Side-chain replacements in a nanobody against nucleoid-associated protein ENX92_05765

The target is nucleoid-associated protein ENX92_05765 from Armatimonadota: MSPGFGGRNPFGALGDLNRLVRQAQKMQEDLQAAQEELEQARITASSGGGAVVATVTGKGRLLDLSIRPEVVDSNDVEMLQDLIVTAVREAQTQAEQHAKKRMEEIAGASGMPPGLF

Starting nanobody, numbered sequentially rather than by an antibody scheme: QVQLVESGGGVVQTGDSLMLSCTVSGHTVSTYNVGWFRQTPRKQREFVAAILRGSSSTIYGNSVKGRFTVSRDNAKNMVYLRMNSLKPEDTAVYFCAVNNNRVVIISDESFYDYWGQGTQVTVSS

Folding the sequences together gives this model.
Amino acid sequence: MSPGFGGRNPFGALGDLNRLVRQAQKMQEDLQAAQEELEQARITASSGGGAVVATVTGKGRLLDLSIRPEVVDSNDVEMLQDLIVTAVREAQTQAEQHAKKRMEEIAGASGMPPGLF
Amino acid sequence: QVQLVESGGGVVQTGDSLMLSCTVSGHTVSTYNVGWFRQTPRKQREFVAAILRGSSSTIYGNSVKGRFTVSRDNAKNMVYLRMNSLKPEDTAVYFCAVNNNRVVIISDESFYDYWGQGTQVTVSS
């Protein structure tokens, strides 16, 4: 039971404050769980038809880089560099988008009033 | 279209090893990223491991890294999950699943297009 629904008196203002506190506490818990979830997430991207594959966490931390020997050519290091940068950046971009989406879902699900949406 | 069948599940003791197989029919397995997921009644489906399309690159969830190994046999069109040092918390239904995305959240089940029916693994203490 939550007195003060309707907001006609000091009990109404107190009830709204209690709701906001519970919403903030839930949001904090959800953010902590999301940070752990992002660290467990694995995002991959490849370049050169699979010749270079990058794997990052949901926070964008690079975990692994796989390179097929066929694209390692000491006479064309620039091409290898381009393949690596492409794979890493694509994986990190997807990780950033994933993390952003997750944070927006937590803000919406926290019970906080929608902002100006 | 693509069909996946898991096999090799069963009841084992803590510390045992077990190998699961995923038989792929309808398409060549090397054209897919193949992921292993597991499900218990009380928890969300958890990513276990994956082997990437067109390569031997493998990815492991933190809870199984160092204990589990995923591999692919293109001649048999199969993917394997070797599970060593099994613990009671590894008890679950294990699923294989595939996608062919070049850029993917490999640990996110929503990116997988085809799924097997699952095979039960039970680890007794």

All structures and binding effects described here, however plausible, are computed and have not been measured.

The mutant V104H, in CDR3, ranks lower than the starting design, which remains the reference, meaning the best design so far. V104 forms a backbone-to-backbone hydrogen bond with target T44, whereas the histidine mutant cannot be placed reliably on the target. The larger, more polar ring may disturb this backbone pairing.

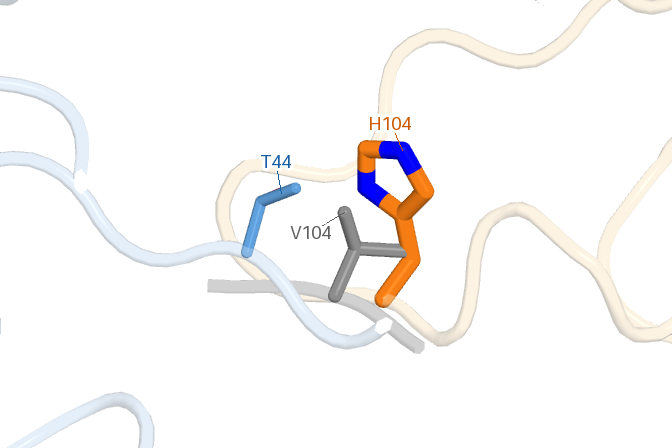
V104H beside target T44, with the old side chain in gray, the new one in orange and the target in blue. Each close-up shows one of several predicted models, with close polar atoms joined by dashes; the discussion ignores those that don't recur across predictions.

S107T, also in CDR3, is predicted to improve binding greatly. Like serine, threonine lies against target A41 and R42 and hydrogen-bonds to the R42 backbone. Its extra methyl group may fill space or steady the loop, but the contacts do not explain the gain: a backbone-to-backbone bond with R42 is lost, as is the bond from binder N62 to R42. This mutant becomes the reference.

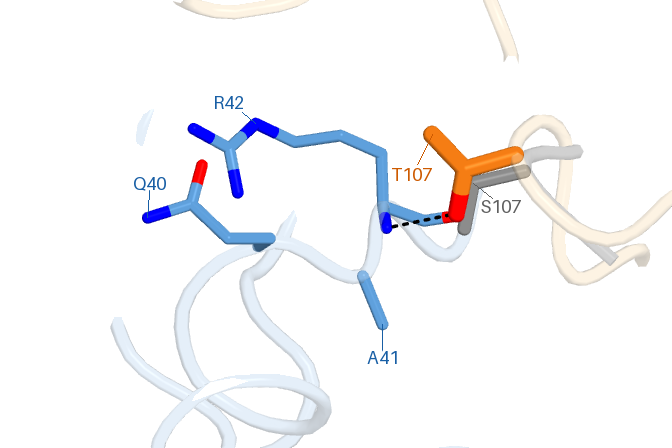
S107T with target Q40, A41 and R42.

With S55D in CDR2, the modelled interaction gets weaker. Serine only grazes target V53 and S66, while aspartate hydrogen-bonds to S66. However, binder K65 now sits near target R42, and repulsion between these positive charges, or the cost of drawing aspartate out of water, may outweigh the new bond. S55 stays.

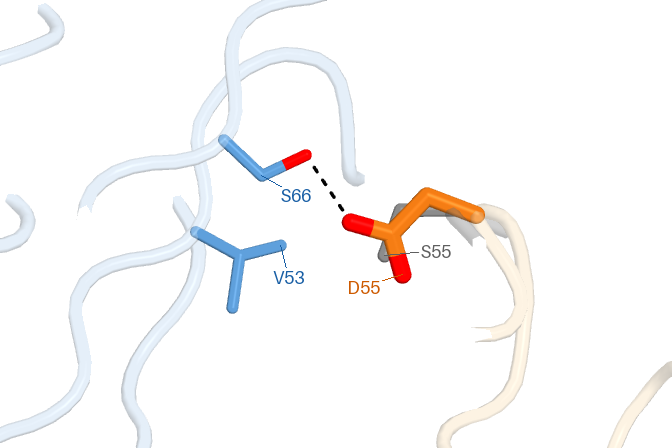
S55D with target V53 and S66.

Predicted affinity increases with the CDR2 replacement L52I. In the reference, leucine rests on target T44, while isoleucine reaches both T44 and V53. Binder S57, I59 and V103 also gain contacts with target V53, T44 and E90, respectively. Branching closer to the backbone seems to suit this patch of target strands, and I52 is carried forward alongside T107.

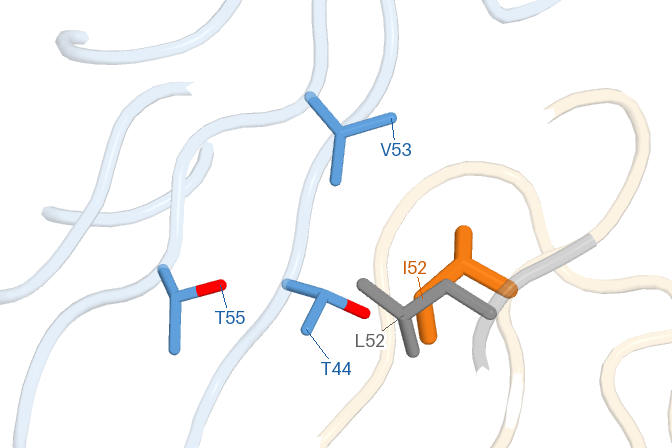
L52I with target T44, V53 and T55.

R102D, in CDR3, ranks about level with the reference and is not adopted. Arginine forms a salt bridge with target E90, leans on S46 and hydrogen-bonds to its backbone. Aspartate retains only the backbone-to-backbone bond with S46. Since even a reversed charge is tolerated, the salt bridge probably contributes little overall.

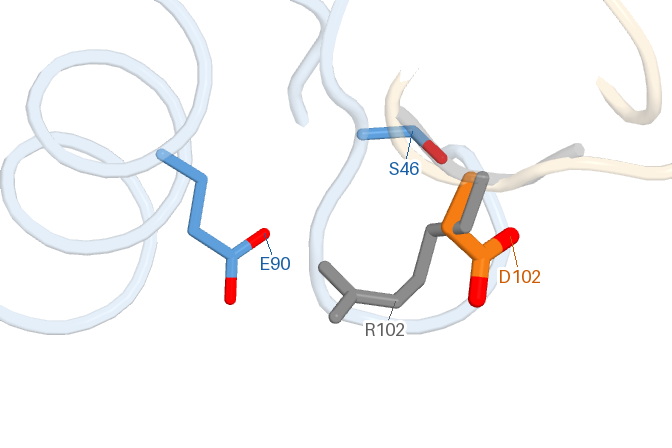
R102D with target S46 and E90.

The CDR2 mutant I59A is inferior by the score. Isoleucine spans target R42 and T44, but alanine reaches only R42. Binder I52 and S57 also lose touch with target V53, and the backbone bond of binder G54 moves from target R68 to S66. New contacts elsewhere with target Q40 and A41 apparently do not make up for the lost packing, so I59 is retained.

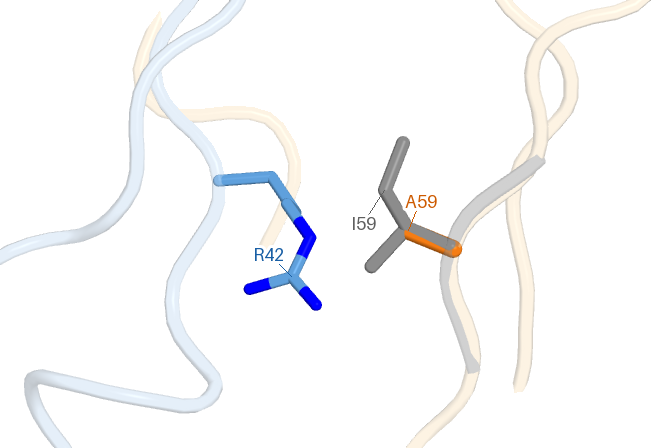
I59A with target R42, the old binder superimposed on the new pose.

R102P is predicted to impair binding severely, and the reference is unchanged. Proline keeps a backbone bond with target S46 but gives up arginine's other contacts, and binder I59 parts from target T44. Aspartate shed the same arginine contacts at no clear cost, so the likelier cause is proline's ring restricting the CDR3 backbone.

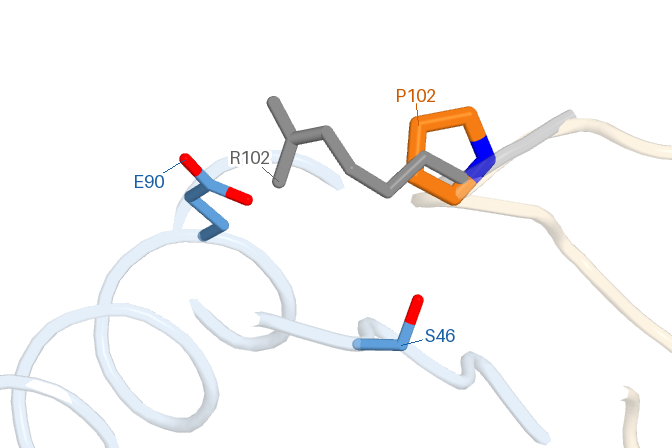
R102P with target S46 and E90.

Back in CDR2, I52M ranks lower and is set aside. Methionine maintains the contact with target T44 but not the one with V53, and binder I59 also loses T44. A flexible, unbranched chain may fill this site less snugly than compact isoleucine.

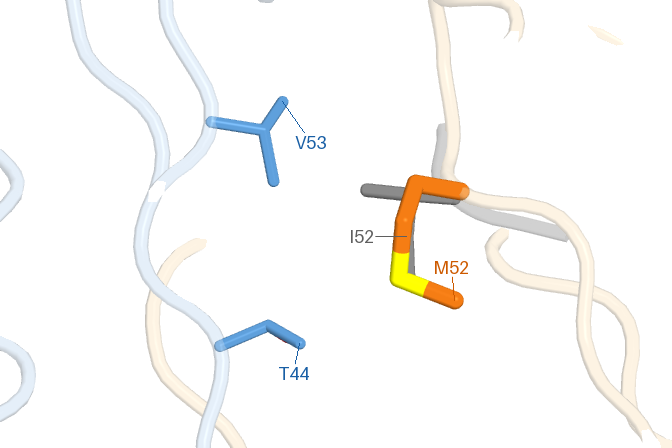
I52M with target T44 and V53.

The modelled interaction gets much weaker with T107W in CDR3. Threonine's packing and hydrogen bond at target R42 disappear, and tryptophan lies against target E37, Q40 and A41 instead. The nanobody shifts, rearranging CDR2: binder R53 meets target S46 and V53, while binder I52 and S57 leave V53. The indole appears too large for the original arrangement, and T107 stays.

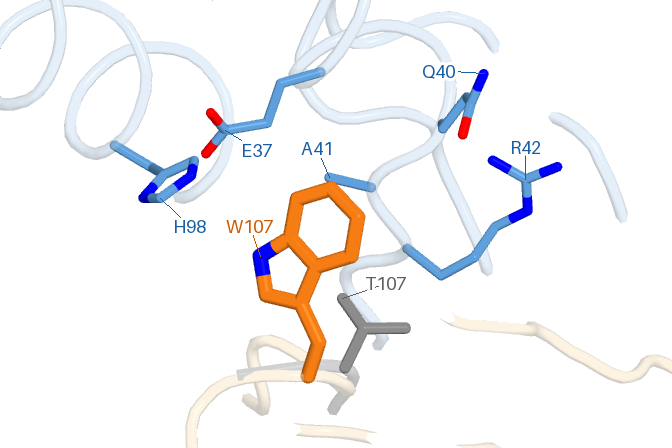
T107W with target E37, Q40, A41, R42 and H98.

R102I decreases predicted affinity and is dropped. Isoleucine preserves the backbone bond and packing with target S46, but lacks arginine's additional hydrogen bond and its salt bridge to target E90. Aspartate lacks those too, so the penalty may come from putting a branched, hydrophobic group at a position better suited to polar ones.

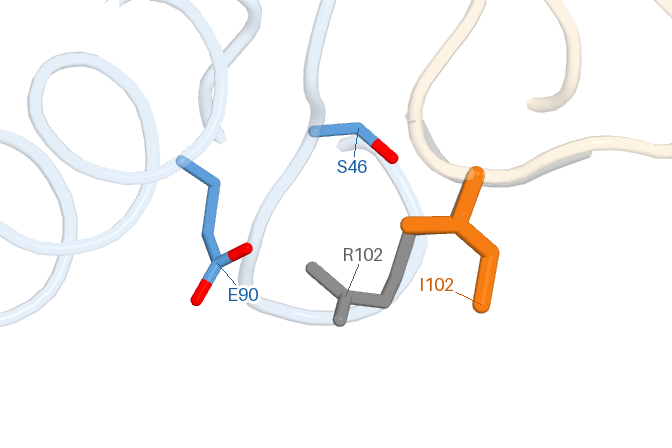
R102I with target S46 and E90.

By the score, I52W is far inferior to the reference. Isoleucine fits against target T44 and V53, whereas the tryptophan mutant yields no trustworthy arrangement of the complex. Crowding by the large ring is plausible, though there are no reliable contacts to confirm it. I52 is kept.

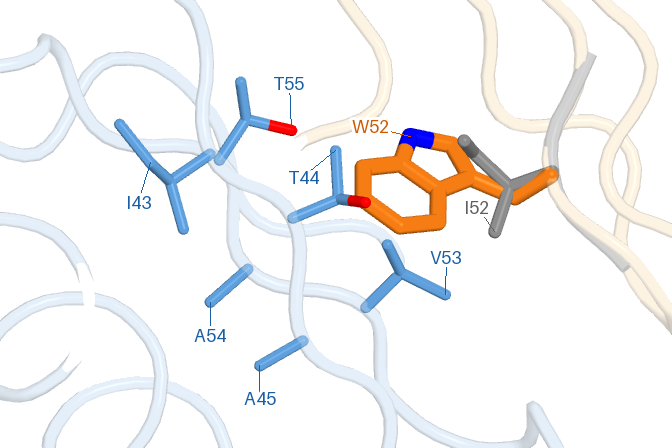
I52W superimposed on the earlier design's pose, with target I43, T44, A45, V53, A54 and T55.

R102S leaves predicted affinity essentially unchanged. Of arginine's contacts with target S46 and E90, serine holds only the backbone-to-backbone bond with S46, just as aspartate does. This supports the idea that the position works mainly through its backbone and accepts polar side chains of different lengths. The reference keeps R102.

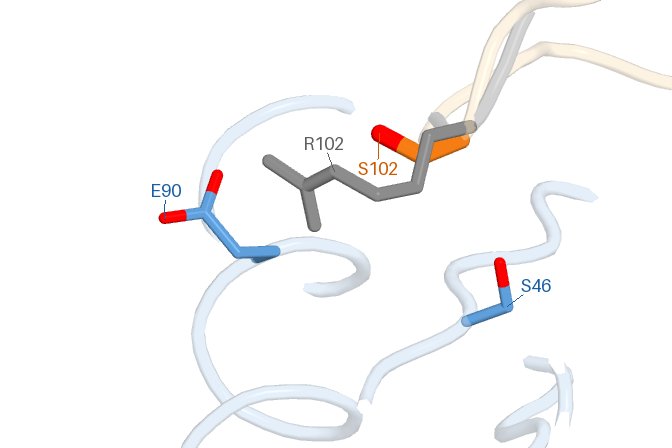
R102S with target S46 and E90.

The CDR2 replacement G54N ranks higher and joins the reference. Glycine and asparagine both hydrogen-bond through their backbone to target R68, so the contacts offer no explanation. Asparagine can adopt many of the turn geometries open to glycine while being less flexible, which might help hold the loop in shape.

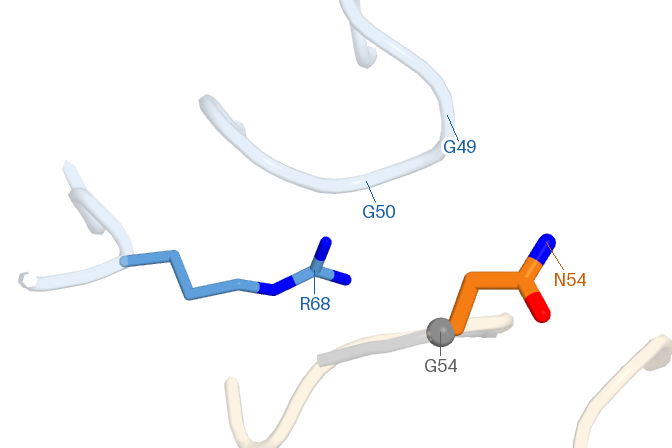
G54N with target G49, G50 and R68.

Predicted affinity decreases sharply with S57D, further along CDR2. Serine sits against target V53, while aspartate loses that contact and brings its negative charge close to target D64. Repulsion between the two carboxylates is the likely cause, and a contact regained between binder T107 and target A41 does not offset it. S57 remains.

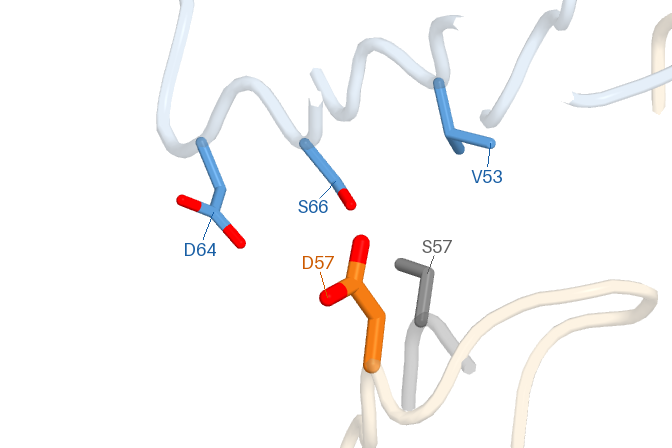
S57D with target V53, D64 and S66.

T107A ranks far lower than the reference and is discarded. Threonine touches target R42 and hydrogen-bonds to its backbone, but alanine makes no lasting contact with the target. Taken with serine and tryptophan, this suggests that the site favors a small side chain carrying both a hydroxyl and a methyl group.

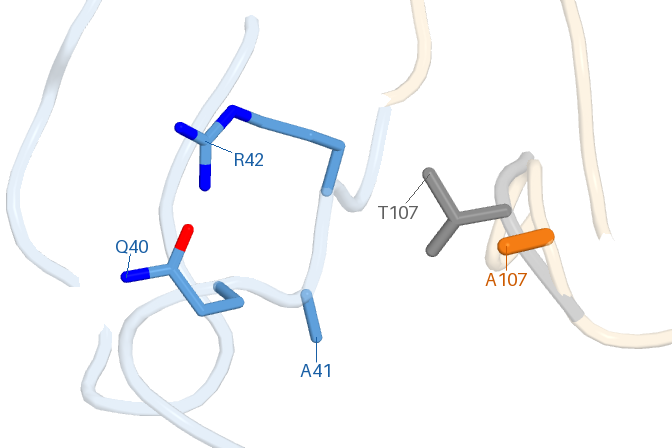
T107A with target Q40, A41 and R42.

I52F is predicted to impair binding considerably and is not carried forward. Phenylalanine still contacts target T44 and V53, and binder S57 gains a hydrogen bond to target S66, but binder I59 loses target T44. The ring may displace its neighbor, although these modest contact changes do not fully account for so large a drop.

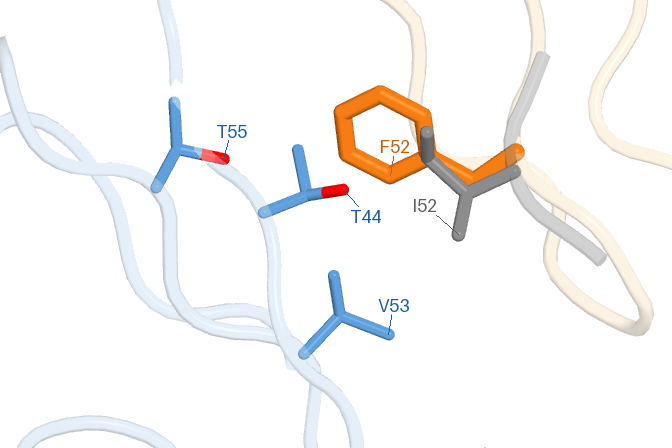
I52F with target T44, V53 and T55.

With V104L in CDR3, the modelled interaction becomes far weaker, so valine stays. Both residues make the same backbone-to-backbone bond with target T44, leaving the result unexplained by contacts. Valine favors an extended strand more than leucine or histidine does, which could account for both outcomes at this position.

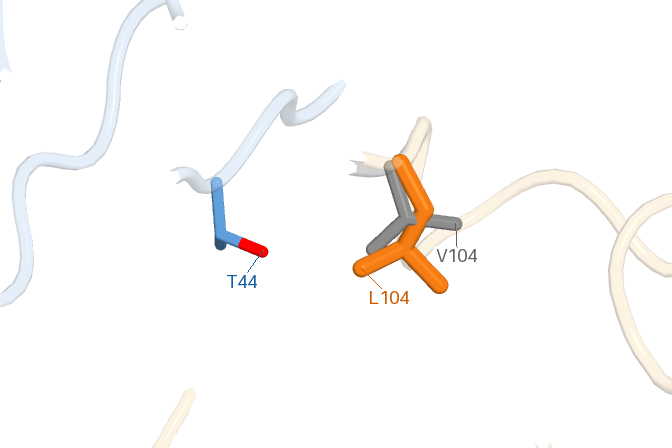
V104L with target T44.

The best design overall combines L52I, G54N and S107T. It ranks far higher than the starting nanobody, and its interface is predicted with confidence.

Final sequence: QVQLVESGGGVVQTGDSLMLSCTVSGHTVSTYNVGWFRQTPRKQREFVAAIIRNSSSTIYGNSVKGRFTVSRDNAKNMVYLRMNSLKPEDTAVYFCAVNNNRVVIITDESFYDYWGQGTQVTVSS

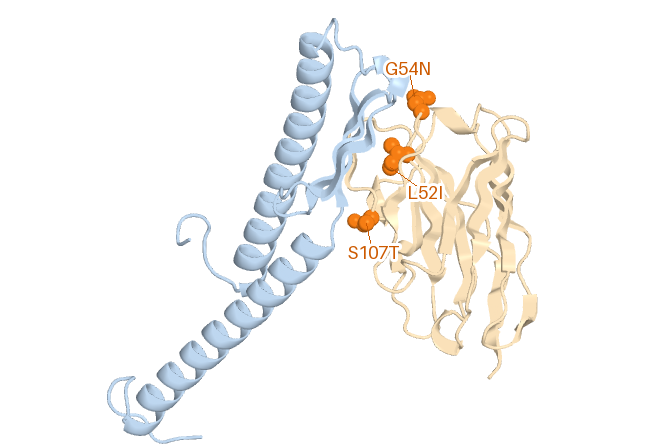
The whole final complex, with the target in pale blue, the binder in pale orange and the side chains changed by L52I, G54N and S107T as orange spheres.

The predictions favor a binder whose CDR3 runs along the target strand from R42 to S46, with binder R102, V104 and I106 bonding backbone to backbone with target S46, T44 and R42. Between them, binder V103 lies against target A45, E90 and Q94, and binder I105 against target I43 and H98, though neither was varied. Among the residues tried, valine is preferred at binder position 104 and threonine at 107. Position 102 accepts arginine, aspartate or serine about equally, so its salt bridge appears optional.

In CDR2, the predictions favor isoleucine at 52 and 59 to cover target R42, T44 and V53, small neutral serine at 55 and 57, and asparagine at 54, whose backbone meets target R68. They argue against aromatic rings or methionine at binder position 52, aspartate at 55 or 57, alanine at 59, proline or isoleucine at 102, leucine or histidine at 104, and either a bulky ring or the loss of the hydroxyl at 107.